# Editing an antibody against a Haloarchaeobius winged helix protein

The target is a winged helix-turn-helix domain-containing protein from Haloarchaeobius.

Target sequence: MSAHQSFDPPLTQALAYPARVAILGILVERHDERLGASEVATEADLSPSTFHDHRDALIGLGLMEKHDGEGYPSYSLADTEQTAILRELNTVLSRLYAEQEDFSASVEEFVE

Starting heavy (HC) and light (LC) chains, each numbered sequentially: VH: DVQLQESGPSLVKPSQTLSLTCSVTGDSITSGSWSWIRKFPGNRLEYMGYVSKSGKTDYNPSLKSRISITRDTSKNQYYLDLNSVTTEDTATYYCANGDLDYWGQGTLVTVSA VL: DIVLTQSPATLSVTPGNSVSLSCRASQSVYDYLHWYQQKSHESPRLLIKYVTESMSGIPSRFRGRGRGTRFRLSINSVETEDFGMYFCQQVQDPHSTFGGGTKLEIK

Computed backbone of the complex, before any changes:
């Protein structure tokens, strides 16, 4: 294991890939569902190959979980400390964006 | 231990519906997904379809207009109905769980006039 | 549909010798491939899932390898209880398919 590959901050090492962020965005929004690889790739606007390039890394980071039981593998947001934080961040961002929308709508109403 | 056992007729006439039952013991049928597979003369296996834990079904496209998989949670059973059979549907039929690590013994169904 | 082609159709071997069974997919199935054994008058038995993950109780002489479109099942030092049919299965999508099988028989 090479220590020289650890120069980037942990967040960069994990998330400086648009494909990973796209995958996680889908999994956070649908956090109580199990999705096939094709479905995740399609929803994230990725090729199946790109999903598979990042699959093992996301699982190894405790961000995504692979499930058996349906005769084919499915994937969900993992149930870990790091994903609990991601879900809280998504909630906060959703509230922030909603507050920005409310302010914009109020300004438009006022300007007549 | 999960155990599965097929039951139903061993002979069905062409154009009729083949109906099979899989009885599951050792686990609740609502705790998993359940499959039907068949093996033709000549040892070819065909995955027919399944019913998921939530009750959703997915069928082999080659069978999609003829196949129905249902379940009865009160009896802990699930079923295969295959409509409009021909002699080409002669096969050994297996029930199995979703991951195919538990199988029934199989039942030979012959389609013959 | 993804077609799995197994070769050879029949493989005759003297116990103690080693064999390798081939499974080729018509398109990439990544590592979504399982191997089954079926002996006469028995139901199929899952040996290896996801190319390399041996099921509990499977002897170490059974090993899988491959990725993408080309997969092999190796049996080192074949024993008399190993004779029977071997099937590969792709499990990438709900439309799972099986290969045509390889019959392993005594020479």
């Amino acid at each position: 294991m090479s220590a020289h590959q650890s120069f980037d901050p942990p967040l960069t090492q994990a998330l400086a890939y648009p494909a990973r962020v796209a995958i996680l965005g889908i999994l956070v929004e649908r956090h109580d569902e199990r999705l096939g690889a094709s479905e995740v790739a399609t929803e994230a606007d990725l090729s199946p190959s790109t999903f598979h390039d990042h699959r093992d890394a996301l699982i190894g980071l405790g961000l995504m979980e692979k499930h058996d039981g349906e005769g084919y593998p499915s994937y969900s947001l993992a149930d870990t400390e790091q994903t609990a934080i991601l879900r809280e961040l998504n909630t906060v961002l959703s509230r922030l964006y909603a507050e920005q929308e409310d302010f914009s709508a109020s300004v438009e109403e006022f300007v007549e | 231990d999960v155990q599965l056992q097929e039951s139903g007729p061993s002979l069905v006439k062409p154009s009729q519906t083949l109906s099979l039952t899989c009885s599951v013991t050792g686990d609740s049928i609502t705790s998993g997904s359940w499959s039907w597979i068949r093996k033709f003369p000549g040892n070819r296996l065909e995955y027919m379809g399944y019913v998921s834990k939530s009750g959703k079904t997915d069928y082999n496209p080659s069978l999609k207009s003829r196949i129905s998989i249902t379940r009865d949670t009160s009896k802990n059973q699930y079923y295969l109905d295959l409509n409009s059979v021909t002699t080409e549907d002669t096969a050994t039929y297996y029930c199995a769980n979703g991951d195919l690590d538990y199988w029934g013994q199989g039942t030979l169904v012959t389609v013959s006039a | 549909d993804i077609v799995l082609t197994q070769s050879p159709a029949t493989l005759s071997v003297t116990p103690g010798n080693s064999v390798s069974l081939s499974c080729r997919a018509s398109q990439s199935v990544y590592d979504y491939l399982h191997w089954y054994q079926q002996k006469s008058h028995e139901s199929p038995r899952l040996l290896i899932k996801y190319v390399t993950e041996s099921m509990s109780g499977i002897p170490s002489r059974f090993r899988g390898r491959g990725r993408g479109t080309r997969f092999r099942l190796s049996i080192n030092s074949v024993e008399t209880e190993d004779f029977g049919m071997y099937f590969c299965q792709q499990v990438q999508d709900p439309h799972s398919t099986f290969g045509g099988g390889t019959k392993l028989e005594i020479k």

Every structure and binding outcome here is a computed prediction, not a measurement.

## LC loops and the HC edge

Q: LC Y30 rests against target S49 and H52, and LC D31 forms a salt bridge with target R55. What do LC Y30H and D31G do together?

A: The variant ranks far worse than the template (the best design so far, here the start). It has no reliable pose. Losing the bridge and shrinking the ring could both contribute.

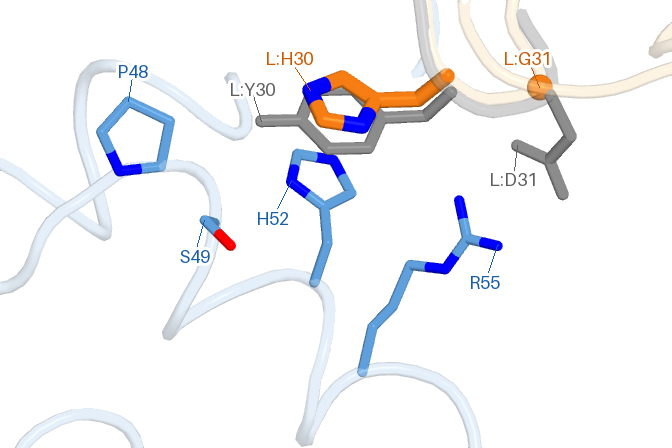
LC Y30H and D31G overlaid on the template's pose near target P48, S49, H52 and R55, with old side chains gray, new ones orange and target residues blue. Here and below, any dashes link polar atoms that lie close in one sampled model; some don't hold up in repeat predictions, and the text doesn't count them.

Q: HC S52 grazes target E70. How does HC S52F fare?

A: Predicted binding is much weaker, and the pose is uncertain. The ring may not fit its present surroundings.

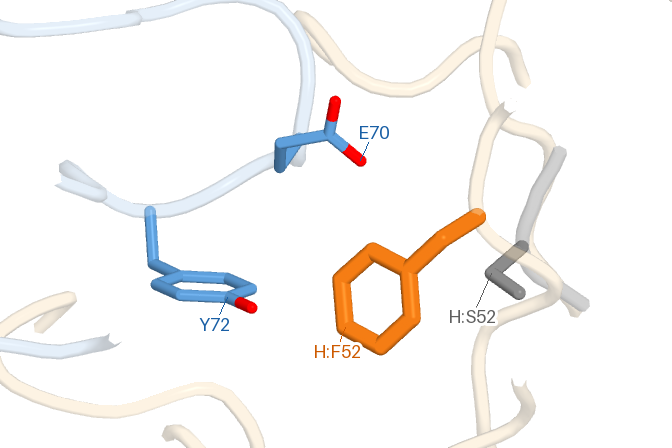
HC S52F near target E70 and Y72.

Q: HC S33 and D99 both hydrogen-bond to the target's G69 backbone. S33 also touches target E70, and D99 lies against the like-charged target D68. What follows from HC S33Y with D99N?

A: The pair ranks worse, with no dependable pose. Any relief of charge repulsion may be outweighed by tyrosine's bulk or altered hydrogen bonding.

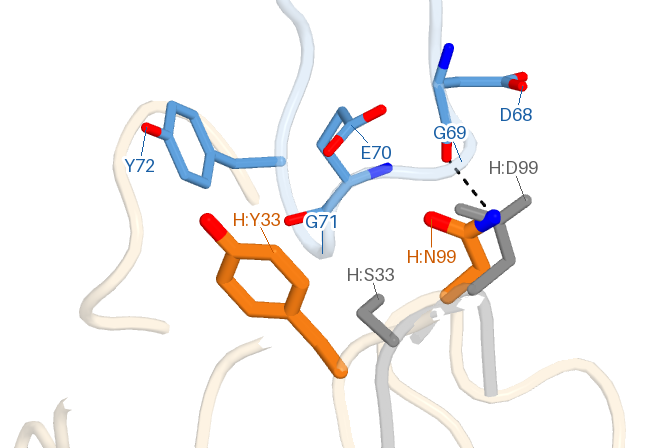
HC S33Y and D99N beside target D68 through Y72.

Q: HC Y50 brushes target E70 and Y72, while LC D93 hydrogen-bonds to target S38. What about HC Y50E with LC D93K?

A: This is predicted to be very damaging. No clear pose emerges, but the glutamate could repel target E70, and the lysine could lose the S38 bond.

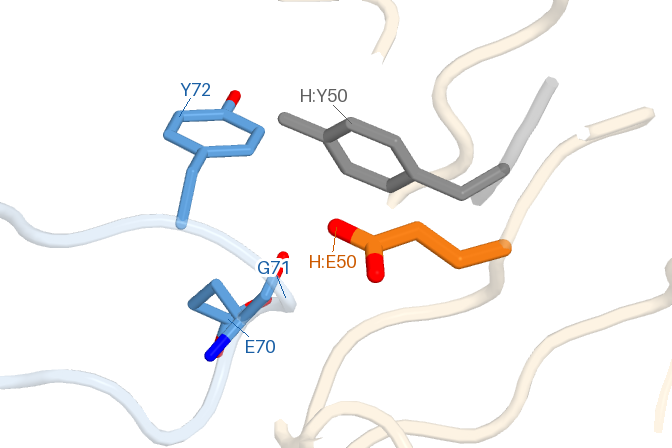
HC Y50E near target E70, G71 and Y72.

Q: LC Y32 hydrogen-bonds to target H52, R55 and Y75 and packs against H52 and P73. What if LC Y32F accompanies HC D99T, at the contact with target D68 and G69?

A: The design ranks far worse and lacks a settled pose. Phenylalanine has no hydroxyl for hydrogen bonding, though the threonine may share the blame.

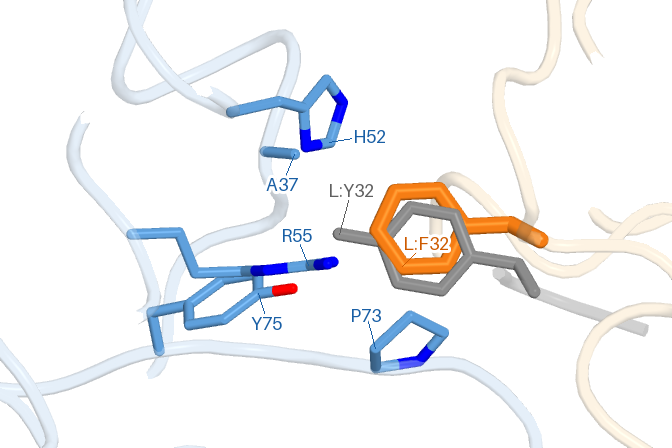
LC Y32F among target A37, H52, R55, P73 and Y75.

## Around the target's G69 to Y72 loop

Q: HC G32 makes no lasting target contact, and LC P94 leans on target Y72. How do HC G32D and LC P94E compare with the template?

A: They are predicted to be tolerated, ranking about level, and the template stays. HC D32 skims target G69, while LC E94 lets go of Y72, suggesting that proline's contact is dispensable.

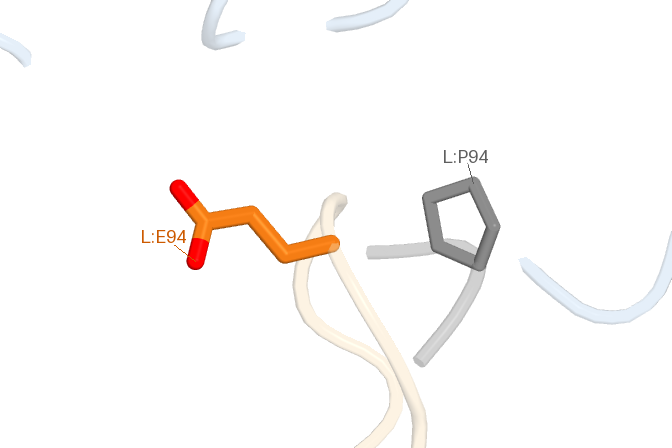
LC P94E, with the old binder overlaid on the new pose and no target residue close enough to draw.

Q: HC S33 meets target G69 and E70, and LC Y30 meets target S49 and H52. What comes of HC S33I with LC Y30R?

A: Much weaker binding is predicted, without a trustworthy pose. Branched isoleucine may crowd the loop, and arginine may replace the flat ring poorly.

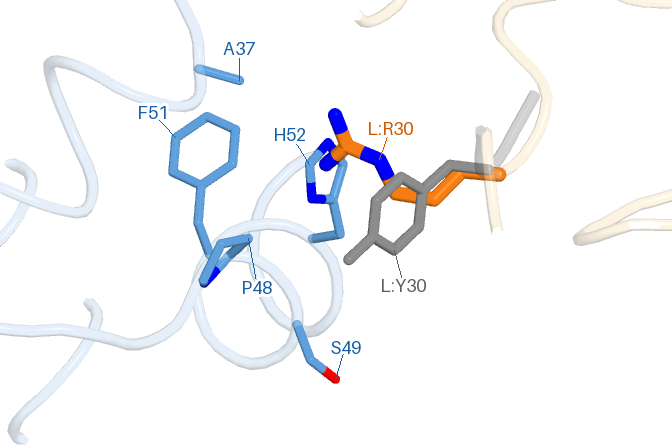
LC Y30R overlaid on the template's pose near target A37, P48, S49, F51 and H52.

Q: At those same contacts, how do HC S33R and LC Y30W perform?

A: They rank far worse, and the pose is unresolved. Arginine could in principle pair with target E70, but either larger side chain may lack room.

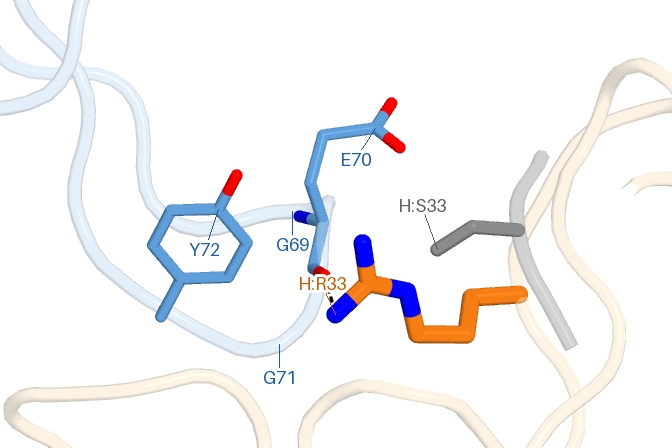
HC S33R beside target G69, E70, G71 and Y72.

Q: HC S33 bonds to the target's G69 backbone, and LC P94 touches target Y72. What is the effect of HC S33A with LC P94R?

A: The pair is predicted to bind more tightly and becomes the template. HC A33 loses the bond but still touches E70, LC R94 packs against Y72, and HC D99 gains a bond to the target's G71 backbone. Alanine may let the loop settle, or arginine may suit this acidic neighborhood; neither is tested alone.

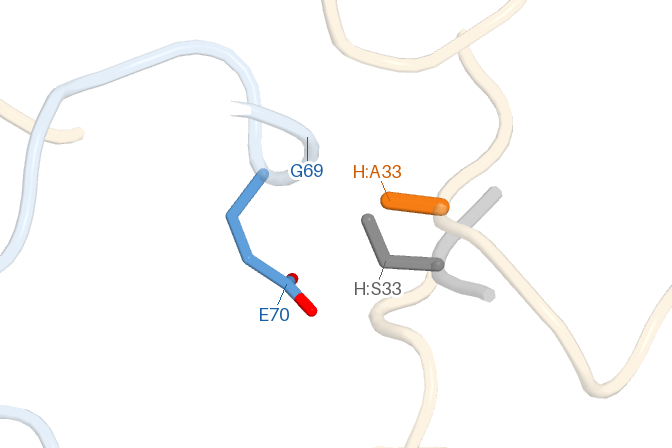
HC S33A next to target G69 and E70.

Q: HC G98 shares a backbone hydrogen bond with target G71, and LC Y32 bonds to target H52, R55 and Y75. What happens with HC G98T and LC Y32F?

A: The variant ranks far worse, with no convincing pose. Threonine may obstruct the close backbone approach, and the missing hydroxyl is again a suspect.

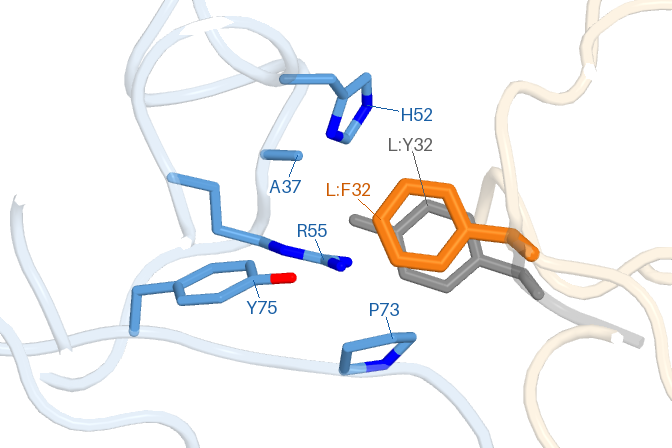
LC Y32F with target A37, H52, R55, P73 and Y75.

## The second CDR loops and their neighbors

Q: HC S52 lightly contacts target E70. LC Y50 packs against target K66 and D68 and hydrogen-bonds to D68. How do HC S52N and LC Y50L fare?

A: The prediction is for much weaker binding. HC N52 still only grazes E70. LC L50 touches K66 and target P73 but loses D68, while HC K53 nears the like-charged target R34. The lost hydrogen bond is a plausible cause.

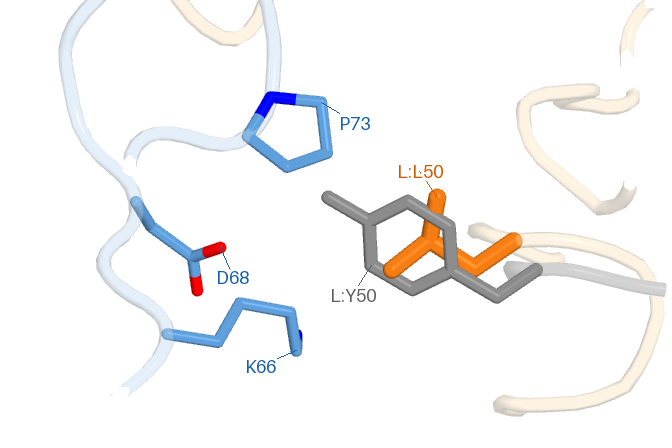
LC Y50L near target K66, D68 and P73.

Q: HC Y50 skims target E70 and Y72, and HC S52 skims E70. What does HC Y50I with S52F bring?

A: It ranks better, and both edits enter the template. HC F52 packs against E70 and Y72, while I50 brushes E70 and target G71. S52F alone ranked far worse in the second step, so the smaller isoleucine may make room for the ring, although the template has also changed since then.

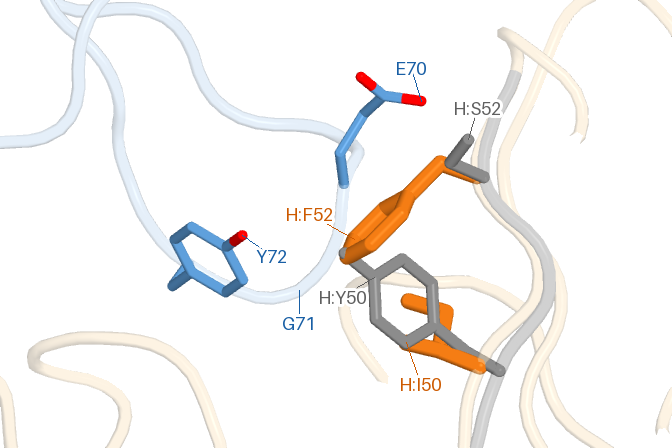
HC Y50I and S52F beside target E70, G71 and Y72.

Q: LC Y30 now lies against target P48, S49 and H52 and bonds to the S49 backbone. LC Q92 grazes target P73. What do LC Y30T and Q92F do?

A: The design is predicted to bind more weakly. LC F92 packs against target A37, S38 and P48, forming a backbone bond with S38, but LC T30 loses S49. The bond to H52 passes from LC Y32 to D31, HC F52 leaves target Y72, and HC K53 loses its backbone bond to target E70. The new contacts seem to come at the expense of established ones.

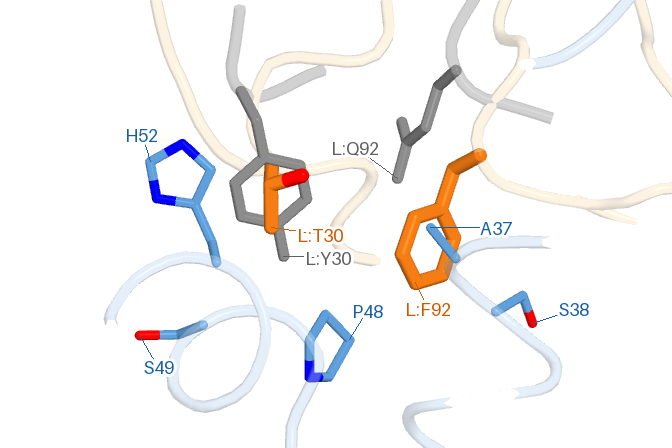
LC Y30T and Q92F near target A37, S38, P48, S49 and H52.

Q: HC D58 has no persistent contact with the target. What does HC D58Y change?

A: It is predicted to be advantageous and joins the template. The tyrosine makes no steady contact either, though HC D99 gains a bond to the target's E70 backbone. Removing a negative charge may help against this acidic target, but direct contacts do not explain the gain.

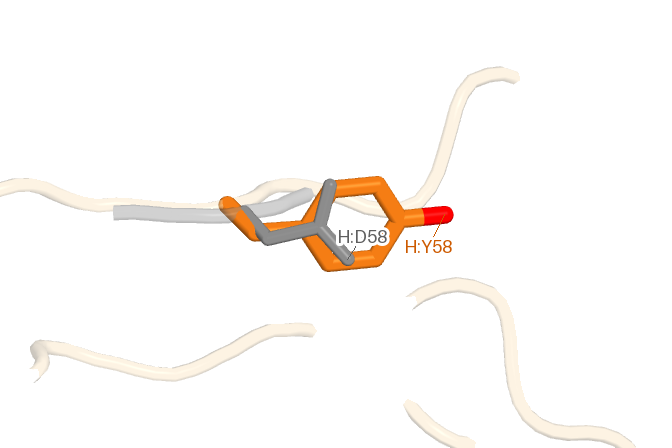
HC D58Y, with no target residue close enough to draw.

## The aspartate contacts

Q: HC D99 sits against target D68 and G69 and bonds to the backbone of G69, E70 and G71. LC D93 now just brushes target Y72. How do HC D99Y and LC D93N rank?

A: Far worse. LC N93 keeps its faint contact, but HC Y99 retains only packing against D68. Those backbone bonds probably matter more than the nearby like charge.

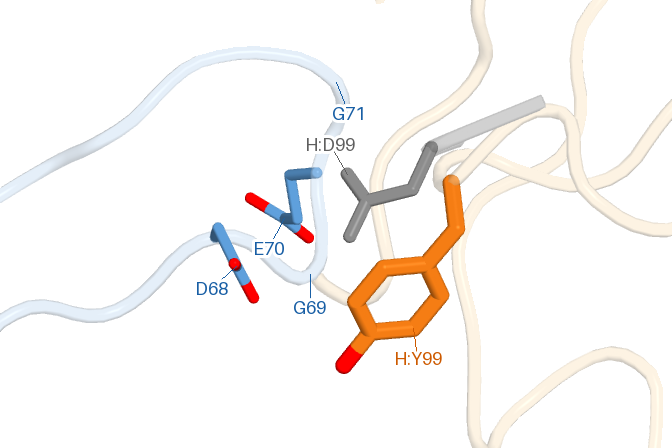
HC D99Y beside target D68, G69, E70 and G71.

Q: LC D31 forms a salt bridge with target R55. What does LC D31S do alone?

A: It is predicted to be very damaging. Serine holds no steady contact, and even LC R67's like-charge approach to R55 disappears. This single edit points to the salt bridge as an anchor.

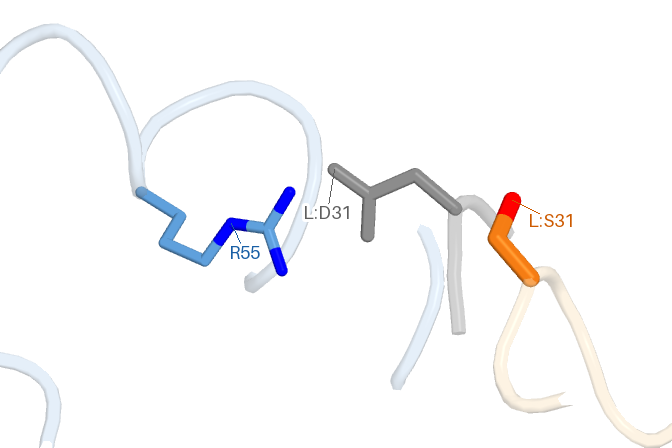
LC D31S near target R55.

## What the target wants

The best design carries HC S33A, Y50I, S52F and D58Y with LC P94R. It ranks far better than the start, and its interface is predicted with confidence.

Final sequences: VH: DVQLQESGPSLVKPSQTLSLTCSVTGDSITSGAWSWIRKFPGNRLEYMGIVFKSGKTYYNPSLKSRISITRDTSKNQYYLDLNSVTTEDTATYYCANGDLDYWGQGTLVTVSA VL: DIVLTQSPATLSVTPGNSVSLSCRASQSVYDYLHWYQQKSHESPRLLIKYVTESMSGIPSRFRGRGRGTRFRLSINSVETEDFGMYFCQQVQDRHSTFGGGTKLEIK

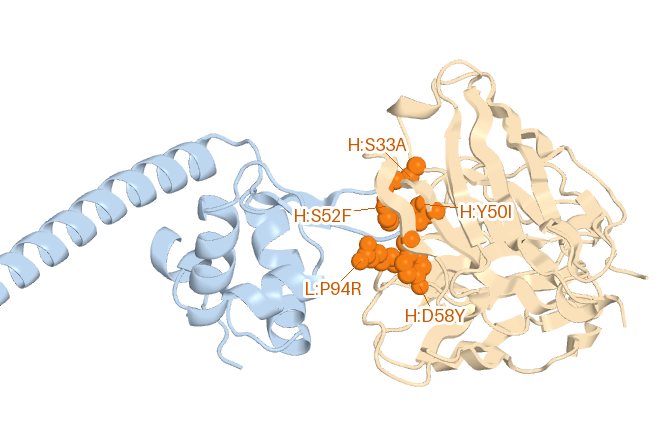
The final complex, with the target pale blue, the binder pale orange and side chains that differ from the start as orange spheres.

At the target's P48 to R55 helix, the predictions favor an acid at LC 31 for R55, flanked by tyrosines at LC 30 and 32 that both pack and hydrogen-bond. Target D68 is met by a tyrosine at LC 50 and a salt bridge from LC K49.

Along the target's G69 to Y72 loop, they favor HC G98 and D99 for backbone bonds, a small residue at HC 33, phenylalanine at HC 52 alongside isoleucine at HC 50, and arginine at LC 94. Nearby, tyrosine is preferred over aspartate at HC 58.

They argue against neutralizing LC D31, removing the LC tyrosines' hydroxyls, enlarging HC 33 or 98, and replacing HC D99. Of these warnings, only the first rests on an isolated edit.